The target is regulatory protein TenI from Clostridia.

Target sequence, possibly one domain of the protein: MNTFMYRKYICITNKHLVSGSGGAECTMNEYITQIEKCVALHPYAMILREKDMDRQDYRELARHIQVMCREASVKMFVHSDISVAEYAGCGNVHFSMEHFKQMCDEQADVIKRLDCVSVSCHSMEEAVNAVRAGADQVVLGTIFETQCKPGKIGAGLSFLKEVCRAAHTVNTTVKVFAIGGIKPDNIDKVLEAGADGGCMMSWFMQHN

Starting binder, a nanobody: EVQLVESGGGLVQAGGSLRLSCVASGIIIGKRQMAWYRQPPGNERDWVATIYRGATEYADSVKGRFTVSRDNAKNTLYLQMNSLEPEDTATYYCWDFRSQIWGQGTLVTVSS

The two are predicted to dock like this:
Amino acid sequence: MNTFMYRKYICITNKHLVSGSGGAECTMNEYITQIEKCVALHPYAMILREKDMDRQDYRELARHIQVMCREASVKMFVHSDISVAEYAGCGNVHFSMEHFKQMCDEQADVIKRLDCVSVSCHSMEEAVNAVRAGADQVVLGTIFETQCKPGKIGAGLSFLKEVCRAAHTVNTTVKVFAIGGIKPDNIDKVLEAGADGGCMMSWFMQHN
Amino acid sequence: EVQLVESGGGLVQAGGSLRLSCVASGIIIGKRQMAWYRQPPGNERDWVATIYRGATEYADSVKGRFTVSRDNAKNTLYLQMNSLEPEDTATYYCWDFRSQIWGQGTLVTVSS
């Protein structure tokens, strides 16, 4: 197996997409087993995006997965919650653009102490502003049409190319990842546009 | 089937010590992520301490006073509680992360 085949991907978690026994919602054990399979593919990173999870469970998940990811050289991001990131010993946090702006205004010292700041962006303006404000990477969507966000028109590859150029003009080291409709059969076009990779959710959560 | 059975609770004076035990069956606890939680009377369940592969973490309110440990030969998780305060009064629960199973709890009452 080529251990570098999946280095162009960010795995975005969603427990709701993992199949449980008998079609029921998966157990935490079944979910962790699926995460183990994903980590074994050695993606560039994993974003623990579990918006509906009980916070105590999410804290323990983050600590558990951080150990697993570190052993596999996979970068783990905690979604939004700084105190969970601290508990997990994780210096990588992923923010919405709105939350990132609030953190920059109210808790800039906290942002500066993080190892890697990742921000969800949906426009050229958001991407450029996030990079100017110190984001180390941006996750840009929606690039292709996807069922995860019905009714939202994908921004396309030319938009991605323009954003990559603008972001790198501001900071030559920033990484840009595409999200929305990303699949193995279109990832090469994403890379050709200048992005550093793509994010997949359903593909990873349902991978055998 | 996973079962967790807590014991060792009781009445203790402030400044005293207790050691809680959690005997596990249906799992081998040696590598697992396990935790102690407590529920003060009339309040929500609060996290106390976690152990995973020998690493430990503690709530700020108990750091330096409480120690989580395990004895793999007895398949038992422990919580050593020193310098107890009335605010430590609670029912204490053992929890296994992967199974999501809780014990039935053991009551600790700290008198002033």
């Amino acid at each position: 197996m080529n251990t570098f085949m999946y280095r162009k991907y960010i795995c975005i978690t969603n427990k709701h997409l993992v199949s449980g026994s008998g079609g029921a919602e998966c157990t935490m054990n079944e979910y962790i087993t699926q995460i183990e399979k994903c980590v074994a593919l050695h993606p560039y990173a994993m974003i623990l995006r579990e918006k509906d999870m009980d916070r105590q469970d999410y804290r323990e998940l983050a600590r558990h997965i951080q150990v697993m990811c570190r052993e596999a050289s996979v970068k783990m991001f905690v979604h939004s919650d700084i105190s969970v990131a601290e508990y997990a010993g994780c210096g990588n946090v992923h923010f919405s653009m709105e939350h990132f702006k609030q953190m920059c205004d109210e808790q800039a010292d906290v942002i500066k102490r993080l190892d890697c700041v990742s921000v969800s962006c949906h426009s050229m303006e958001e991407a450029v502003n996030a990079v100017r404000a110190g984001a180390d990477q941006v996750v840009l969507g929606t690039i292709f049409e996807t069922q995860c966000k019905p009714g939202k028109i994908g921004a396309g590859l030319s938009f991605l190319k323009e954003v990559c150029r603008a972001a790198h003009t501001v900071n030559t080291t920033v990484k840009v990842f595409a999200i929305g409709g990303i699949k193995p059969d279109n990832i090469d076009k994403v890379l050709e546009a200048g992005a550093d990779g793509g994010c997949m959710m359903s593909w990873f959560m349902q991978h055998n | 089937e996973v079962q967790l059975v807590e014991s060792g609770g009781g009445l203790v004076q402030a400044g005293g010590s207790l050691r809680l035990s959690c005997v596990a069956s249906g799992i081998i606890i040696g590598k697992r992520q396990m935790a102690w939680y407590r529920q003060p009377p009339g309040n929500e369940r609060d996290w106390v301490a976690t152990i995973y592969r020998g690493a430990t973490e503690y709530a700020d309110s108990v750091k330096g006073r409480f120690t989580v440990s395990r004895d793999n030969a007895k398949n038992t998780l422990y919580l050593q509680m020193n310098s107890l305060e009335p605010e430590d009064t609670a029912t204490y629960y053992c929890w296994d992360f992967r199974s999501q199973i809780w014990g039935q709890g053991t009551l600790v009452t700290v008198s002033s």

Every structure and every outcome here comes from a prediction model, and no assay has measured any of this binding. Residues are numbered sequentially along each chain.

Is it correct to say that the design with two mutations, Arg53 to Lys in CDR2 and Arg98 to Lys in CDR3, outperforms the starting binder in binding the target?

Result: Correct; it is predicted to outperform it, by a plain margin. In the starting binder, Arg53 forms a salt bridge with the target's Glu71 and touches its Val67, while Arg98 forms a salt bridge with the target's Glu36 and hydrogen bonds with its Asn29 and Thr33. Lys53 keeps only a slight contact with Glu71. Lys98 holds on to the Glu36 salt bridge and a backbone hydrogen bond to Asn29. The binder also shifts on the target: Gln33 now bonds to the backbone of His64, and Tyr37 gains a hydrogen bond to Glu60. The positive charge that faces Glu36 survives, but the contacts don't show which mutation brings the gain. Both lysines are carried forward, and this design becomes the reference.

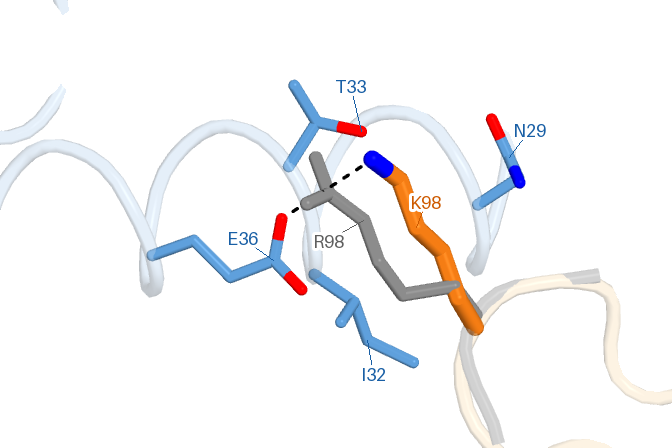
Arg98 to Lys, with the old side chain in gray, the new one in orange and the target's Asn29, Ile32, Thr33 and Glu36 in blue; the old binder is laid onto the new pose. Dashes in these pictures mark polar contacts in a single prediction; a bond that most other predictions lack is treated as absent in the text.

Does changing Lys53 back to Arg, together with Ser99 to Leu in CDR3, do anything to binding at all?

Result: Yes, it is predicted to weaken it, and by a lot. In the reference, Lys53 lightly touches the target's Glu71, and Ser99 lightly touches its Asn29. In the new design the binder sits differently on the target. Arg53 now forms a salt bridge with the target's Asp115 and a hydrogen bond to the backbone of its Arg113, while Leu99 has no lasting contact. An arginine can find an acidic partner in more than one place, so a new salt bridge is no proof of a better fit. The two mutations came together, so neither can be blamed alone. The reference stays as it was.

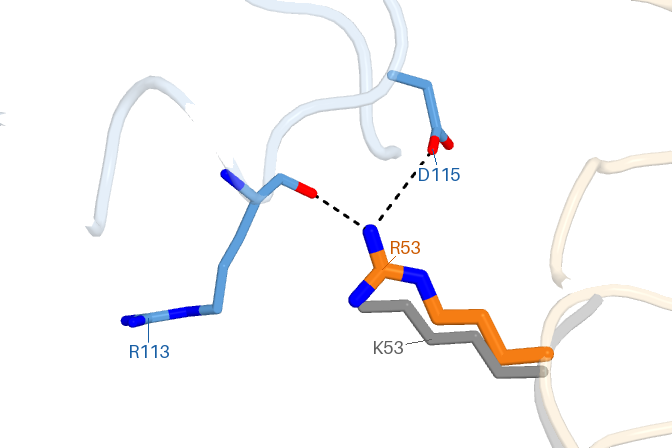
Lys53 to Arg, with the target's Arg113 and Asp115; the old binder is laid onto the new pose.

I'm curious, and would appreciate your insight, about whether Phe97 to Leu, in CDR3, leaves the target bound more firmly than the reference does.

Result: No, the prediction is that it binds less firmly, by a plain margin. Phe97 lies across a largely greasy patch of the target made up of Ile32, Leu61, His64, Ile65 and Met68. Leu97 touches only Ile32 and His64. Contacts also disappear nearby: Gln33 loses its side-chain hydrogen bond to His64, Trp47 leaves Tyr87, and Tyr52 leaves Val67. Leucine is greasy too, but smaller, and these losses taken together may account for the drop. Phe97 stays in the reference.

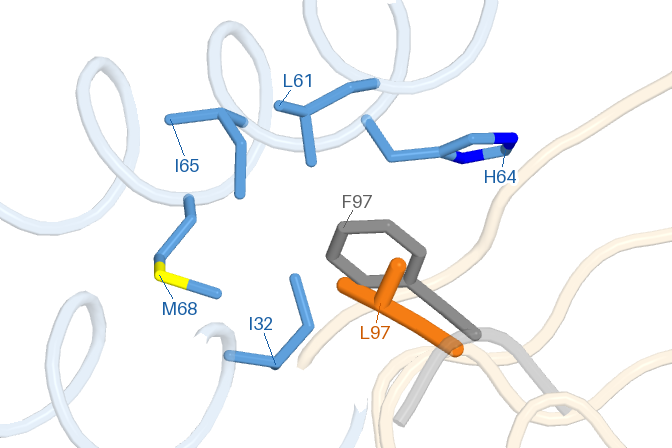
Phe97 to Leu, with the target's Ile32, Leu61, His64, Ile65 and Met68.

Would you expect Lys98 to Asn, in CDR3, to loosen this binder's hold on the target?

Result: Yes, the predicted hold loosens greatly. Lys98 forms a salt bridge with the target's Glu36, and its backbone hydrogen bonds to Asn29. With Asn98, the model no longer places the binder with any confidence, so there are no new contacts to read. Asparagine is polar but carries no charge, so it can't replace the salt bridge, which is the likeliest reason for the fall. Lys98 is kept.

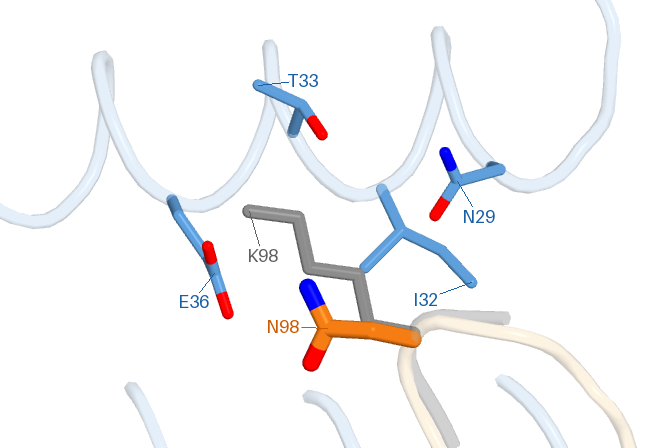
Lys98 to Asn, with the target's Asn29, Ile32, Thr33 and Glu36.

Would Trp95 to Tyr, at the start of CDR3, be a step backward for this binder?

Result: Yes, binding is predicted to worsen, and by a large step. In the reference, Trp95 rests against the target's His64. The tyrosine design gets no trustworthy placement. Tyrosine is also aromatic, but smaller, so the site may need tryptophan's full bulk. Still, one contact with His64 hardly explains so large a fall. Trp95 remains.

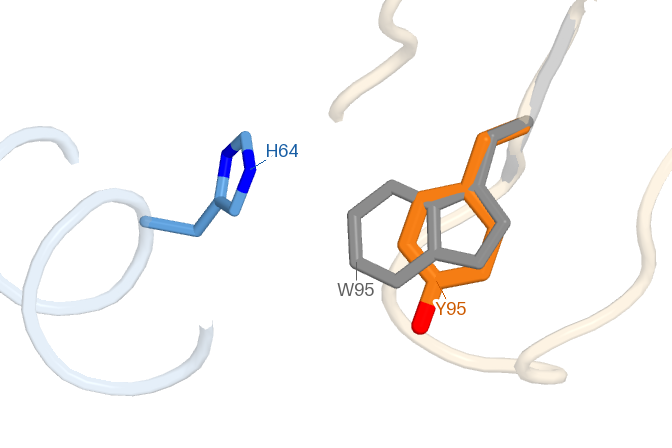
Trp95 to Tyr, with the target's His64; the variant is laid onto the reference's pose.

Is it correct to say that the design with Thr50 to Leu and Tyr52 to Lys, both in CDR2, outperforms the reference in binding the target?

Result: Incorrect; it is predicted to underperform badly. Thr50 hydrogen bonds to the target's His64 and touches Val67 as well. Tyr52 lies against Val67, Met68 and Glu71. Once both are replaced, the model finds no placement it trusts. Leucine has no side-chain group that can hydrogen bond, and lysine has no aromatic ring, so each mutation gives something up. Which of them does the damage can't be told from this pair. The reference is unchanged.

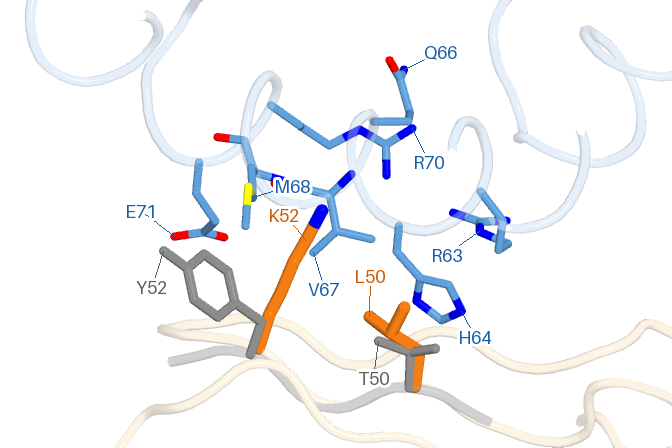
Thr50 to Leu and Tyr52 to Lys, with the target's Arg63, His64, Gln66, Val67, Met68, Arg70 and Glu71; the variant is laid onto the reference's pose.

Does the pair Thr50 to Ser, in CDR2, and Phe97 to Asp, in CDR3, do anything to binding at all?

Result: Yes, it is predicted to weaken it severely. Thr50 bonds to the target's His64, and Phe97 covers Ile32, Leu61, His64, Ile65 and Met68. The new design has no reliable pose. Serine keeps threonine's hydroxyl group, whereas aspartate brings a negative charge to a mostly greasy patch. That makes Asp97 the likelier culprit, though the pair doesn't prove it. Neither mutation is carried forward.

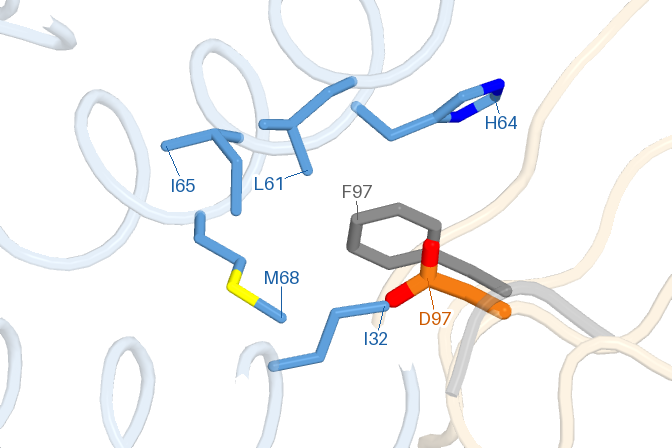
Phe97 to Asp, with the target's Ile32, Leu61, His64, Ile65 and Met68; the variant is laid onto the reference's pose.

I'm curious, and would appreciate your insight, about whether Phe97 to Tyr with Lys98 to Ile, neighbors in CDR3, leaves the target bound more firmly than the reference does.

Result: No, far less firmly, according to the prediction. Phe97 covers the target's greasy patch, and Lys98 pairs with its Glu36. The model can't settle on a pose for the new design. Isoleucine has no charge to offer Glu36, which fits the large loss already seen with Asn98. What Tyr97 does by itself stays hidden, because it was not tried alone. Phe97 and Lys98 both stay.

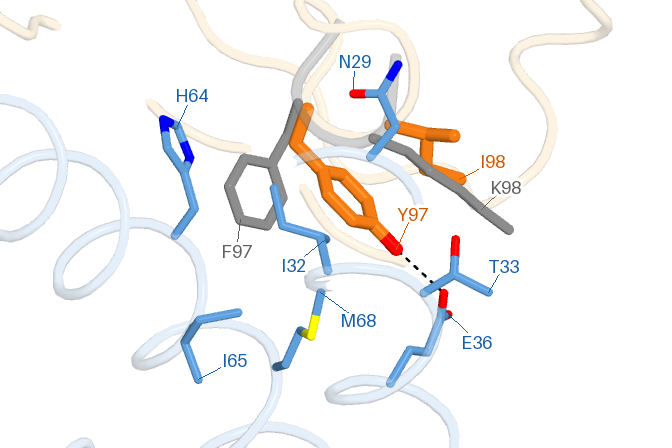
Phe97 to Tyr and Lys98 to Ile, with the target's Asn29, Ile32, Thr33, Glu36, His64, Ile65 and Met68.

Would you expect Lys98 to Ser, in CDR3, to loosen this binder's hold on the target?

Result: Yes, the hold is predicted to loosen greatly. This time there is a pose to inspect. Lys98's salt bridge with the target's Glu36 and its backbone hydrogen bond to Asn29 are both gone, and Ser98 only brushes Asn29 and Ile32. Thr50 also loses its hydrogen bond to His64. Serine is short and uncharged, so the missing partner for Glu36 is again the probable cause. Lys98 holds its place.

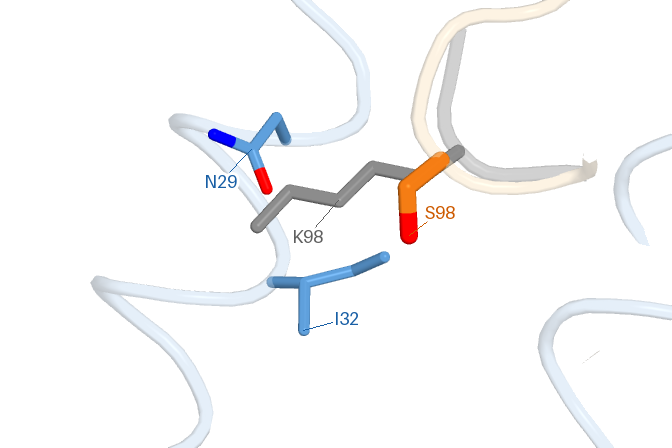
Lys98 to Ser, with the target's Asn29 and Ile32; the old binder is laid onto the new pose.

Would Gln33 to Leu, in CDR1, be a step backward for this binder?

Result: No, it is predicted to be a step forward, and a large one. Gln33 hydrogen bonds to the target's His64, through both its backbone and its side chain, and touches Val67. Leu33 gives up those bonds and rests against His64 and Met68 instead. Nearby, Tyr37 gains contact with His64, while Tyr52 loses Val67. Leucine is greasy and probably suits this spot better than a polar side chain, even one with hydrogen bonds to its name. The mutation was made alone, so the gain belongs to it. Leu33 is carried forward in the new reference.

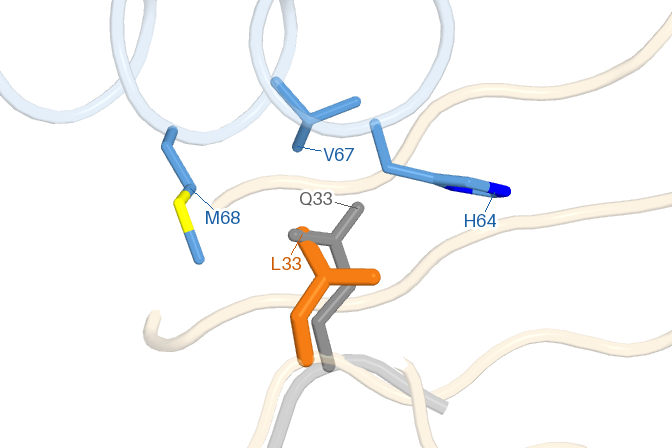
Gln33 to Leu, with the target's His64, Val67 and Met68.

Is it correct to say that the design with Ala35 to Gln, in CDR1, and Lys98 to His, in CDR3, outperforms the reference in binding the target?

Result: Incorrect; the prediction has it far behind. Ala35 only grazes the target's His64, while Lys98 keeps its salt bridge with Glu36, its backbone bond to Asn29 and a contact with Ile32. The new design has no dependable pose. Histidine is mostly uncharged at neutral pH, so it is a weak stand-in for lysine opposite Glu36. The larger, polar Gln35 may also do harm, and the pair can't separate the two. The reference stands.

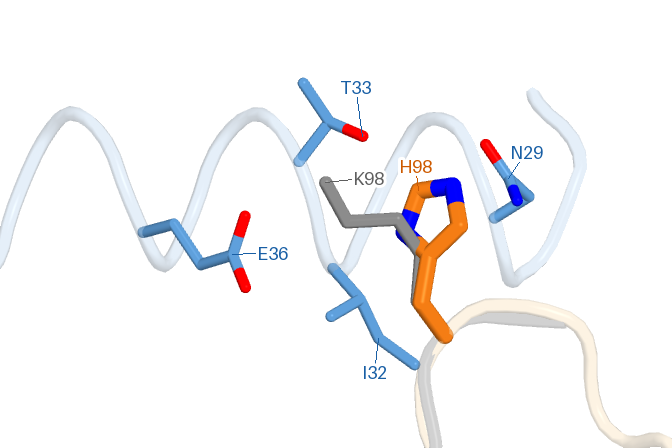
Lys98 to His, with the target's Asn29, Ile32, Thr33 and Glu36; the variant is laid onto the reference's pose.

Does the pair Phe97 to Ile and Ser99 to Thr, both in CDR3, do anything to binding at all?

Result: Yes, it is predicted to strengthen it, by a plain margin. Ile97 touches only the target's Ile32 and His64, where Phe97 also reached Leu61, Ile65 and Met68. Thr99 has no lasting contact, and Ser99 had only a slight one with Asn29. The gains lie elsewhere: Tyr52 picks up a hydrogen bond to Glu36, and Lys98 picks up one to Thr33. Perhaps these repay what Ile97 gives up, but the contacts don't settle it, and the credit can't be divided. Both mutations are carried forward, and this design is the new reference.

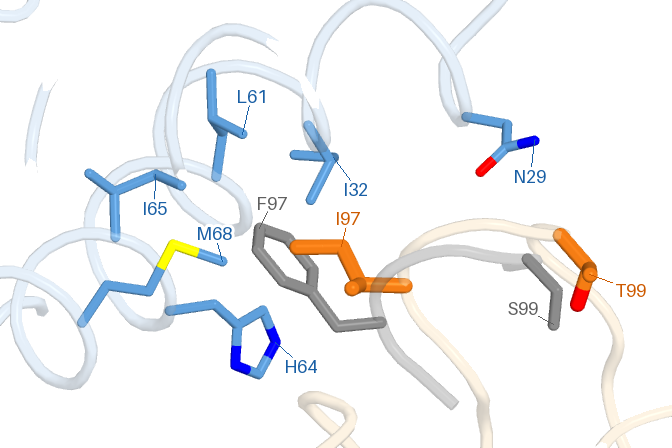
Phe97 to Ile and Ser99 to Thr, with the target's Asn29, Ile32, Leu61, His64, Ile65 and Met68.

I'm curious, and would appreciate your insight, about whether Leu33 to Pro, in CDR1, with Glu57 to Leu, in CDR2, leaves the target bound more firmly than the reference does.

Result: No, much less firmly, by the model's estimate. Pro33 still touches His64 and Met68, as Leu33 did. Glu57 forms a salt bridge with the target's Arg70, and Leu57 swaps it for contacts with Arg63, Gln66, Val67 and Ala88. Tyr37 and Thr50 both lose their hydrogen bonds to His64. An uncharged leucine can't pair with Arg70, which may be part of the cost, but proline's share is unknown. Leu33 and Glu57 are kept.

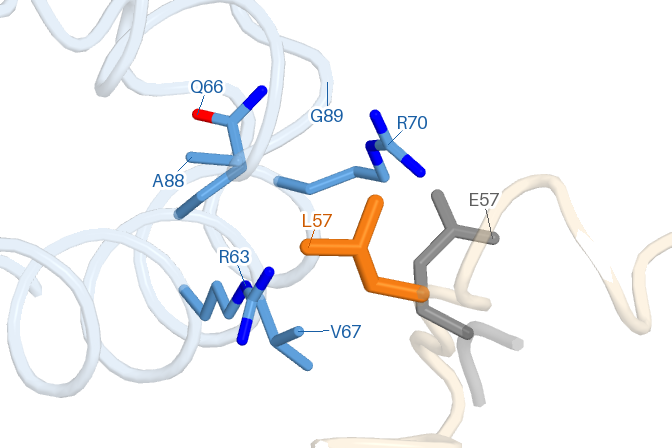
Glu57 to Leu, with the target's Arg63, Gln66, Val67, Arg70, Ala88 and Gly89.

Would you expect Thr56 to Tyr with Glu57 to Pro, side by side in CDR2, to loosen this binder's hold on the target?

Result: Yes, it is predicted to loosen, by a plain margin. In the reference, the backbone of Thr56 hydrogen bonds to the target's Arg70, and Glu57 forms a salt bridge with the same residue. Tyr56 has no lasting contact, and Pro57 touches only Val67. Both links to Arg70 are lost, and proline has no charge to restore the salt bridge. The two mutations can't be told apart here. Neither is kept.

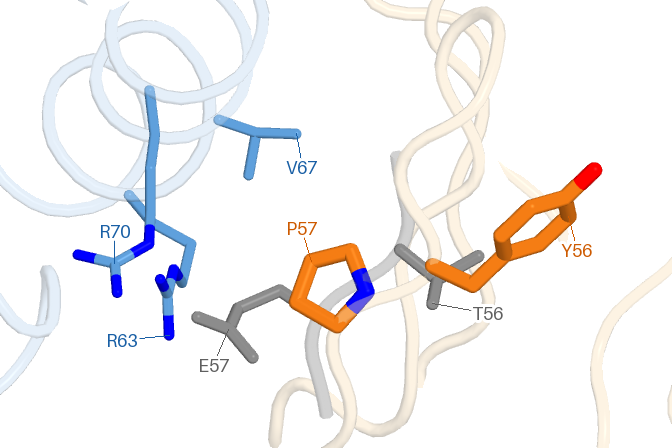
Thr56 to Tyr and Glu57 to Pro, with the target's Arg63, Val67 and Arg70.

Would Ala35 to Phe, in CDR1, with Tyr52 to Leu, in CDR2, be a step backward for this binder?

Result: Yes, binding is predicted to worsen greatly. Tyr52 hydrogen bonds to the target's Glu36 and lies against Met68 and Glu71, while Ala35 just reaches His64. The model has no confidence in any pose for the new design. Leucine can't form tyrosine's hydrogen bond, and Phe35 is far bulkier than alanine. Either could be responsible. The reference is unchanged.

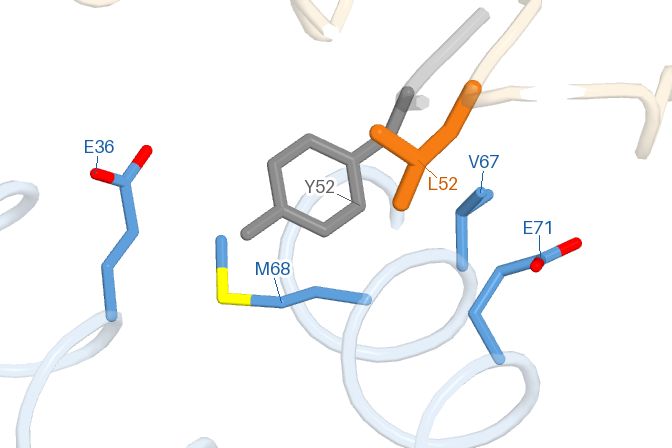
Tyr52 to Leu, with the target's Glu36, Val67, Met68 and Glu71.

The best design overall is therefore the last reference, which carries Leu33, Lys53, Ile97, Lys98 and Thr99. It is predicted to bind far better than the starting binder, with a confidently modelled interface.

Final binder: EVQLVESGGGLVQAGGSLRLSCVASGIIIGKRLMAWYRQPPGNERDWVATIYKGATEYADSVKGRFTVSRDNAKNTLYLQMNSLEPEDTATYYCWDIKTQIWGQGTLVTVSS

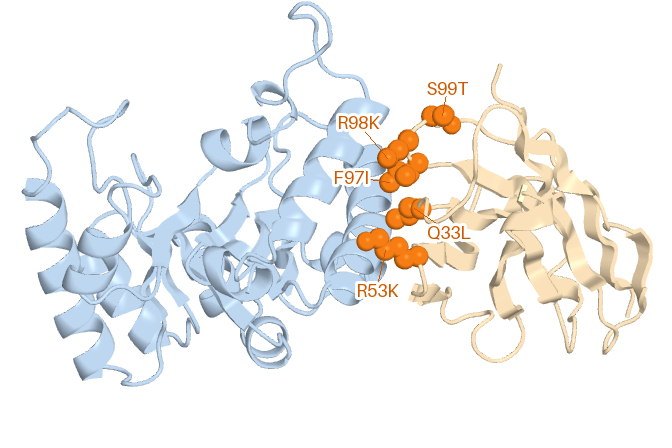
The whole final complex, with the target in pale blue, the binder in pale orange and the side chains that differ from the start as orange spheres.

What does this target want from a binder? The predictions favor a positive charge at binder position 98, facing the target's Glu36. Asn and Ser each cost a great deal there on their own, and the designs with Ile or His also did badly. Arg98 made the same salt bridge in the starting binder, so lysine's edge over it is unproven.

Position 33 favors a greasy side chain against His64 and Met68, and leucine's advantage over glutamine is the clearest gain of all. Position 97 also faces greasy surface, but size alone doesn't decide it: Leu lost to Phe when tried alone, while Ile came in with Thr99 on a binder that already had Leu33. Aspartate looks like a poor choice there.

Trp95 is best left alone, since even tyrosine was costly. In CDR2, the predictions favor keeping Thr50 and Tyr52, which bond to His64 and Glu36, and Glu57, which pairs with Arg70. The evidence for these three comes only from paired mutations, so it is weaker. Lys53 pairs with Glu71 in the final design, but its own worth was never isolated. Above all, avoid removing a charge that already has a partner, and don't judge a mutation by its number of contacts alone.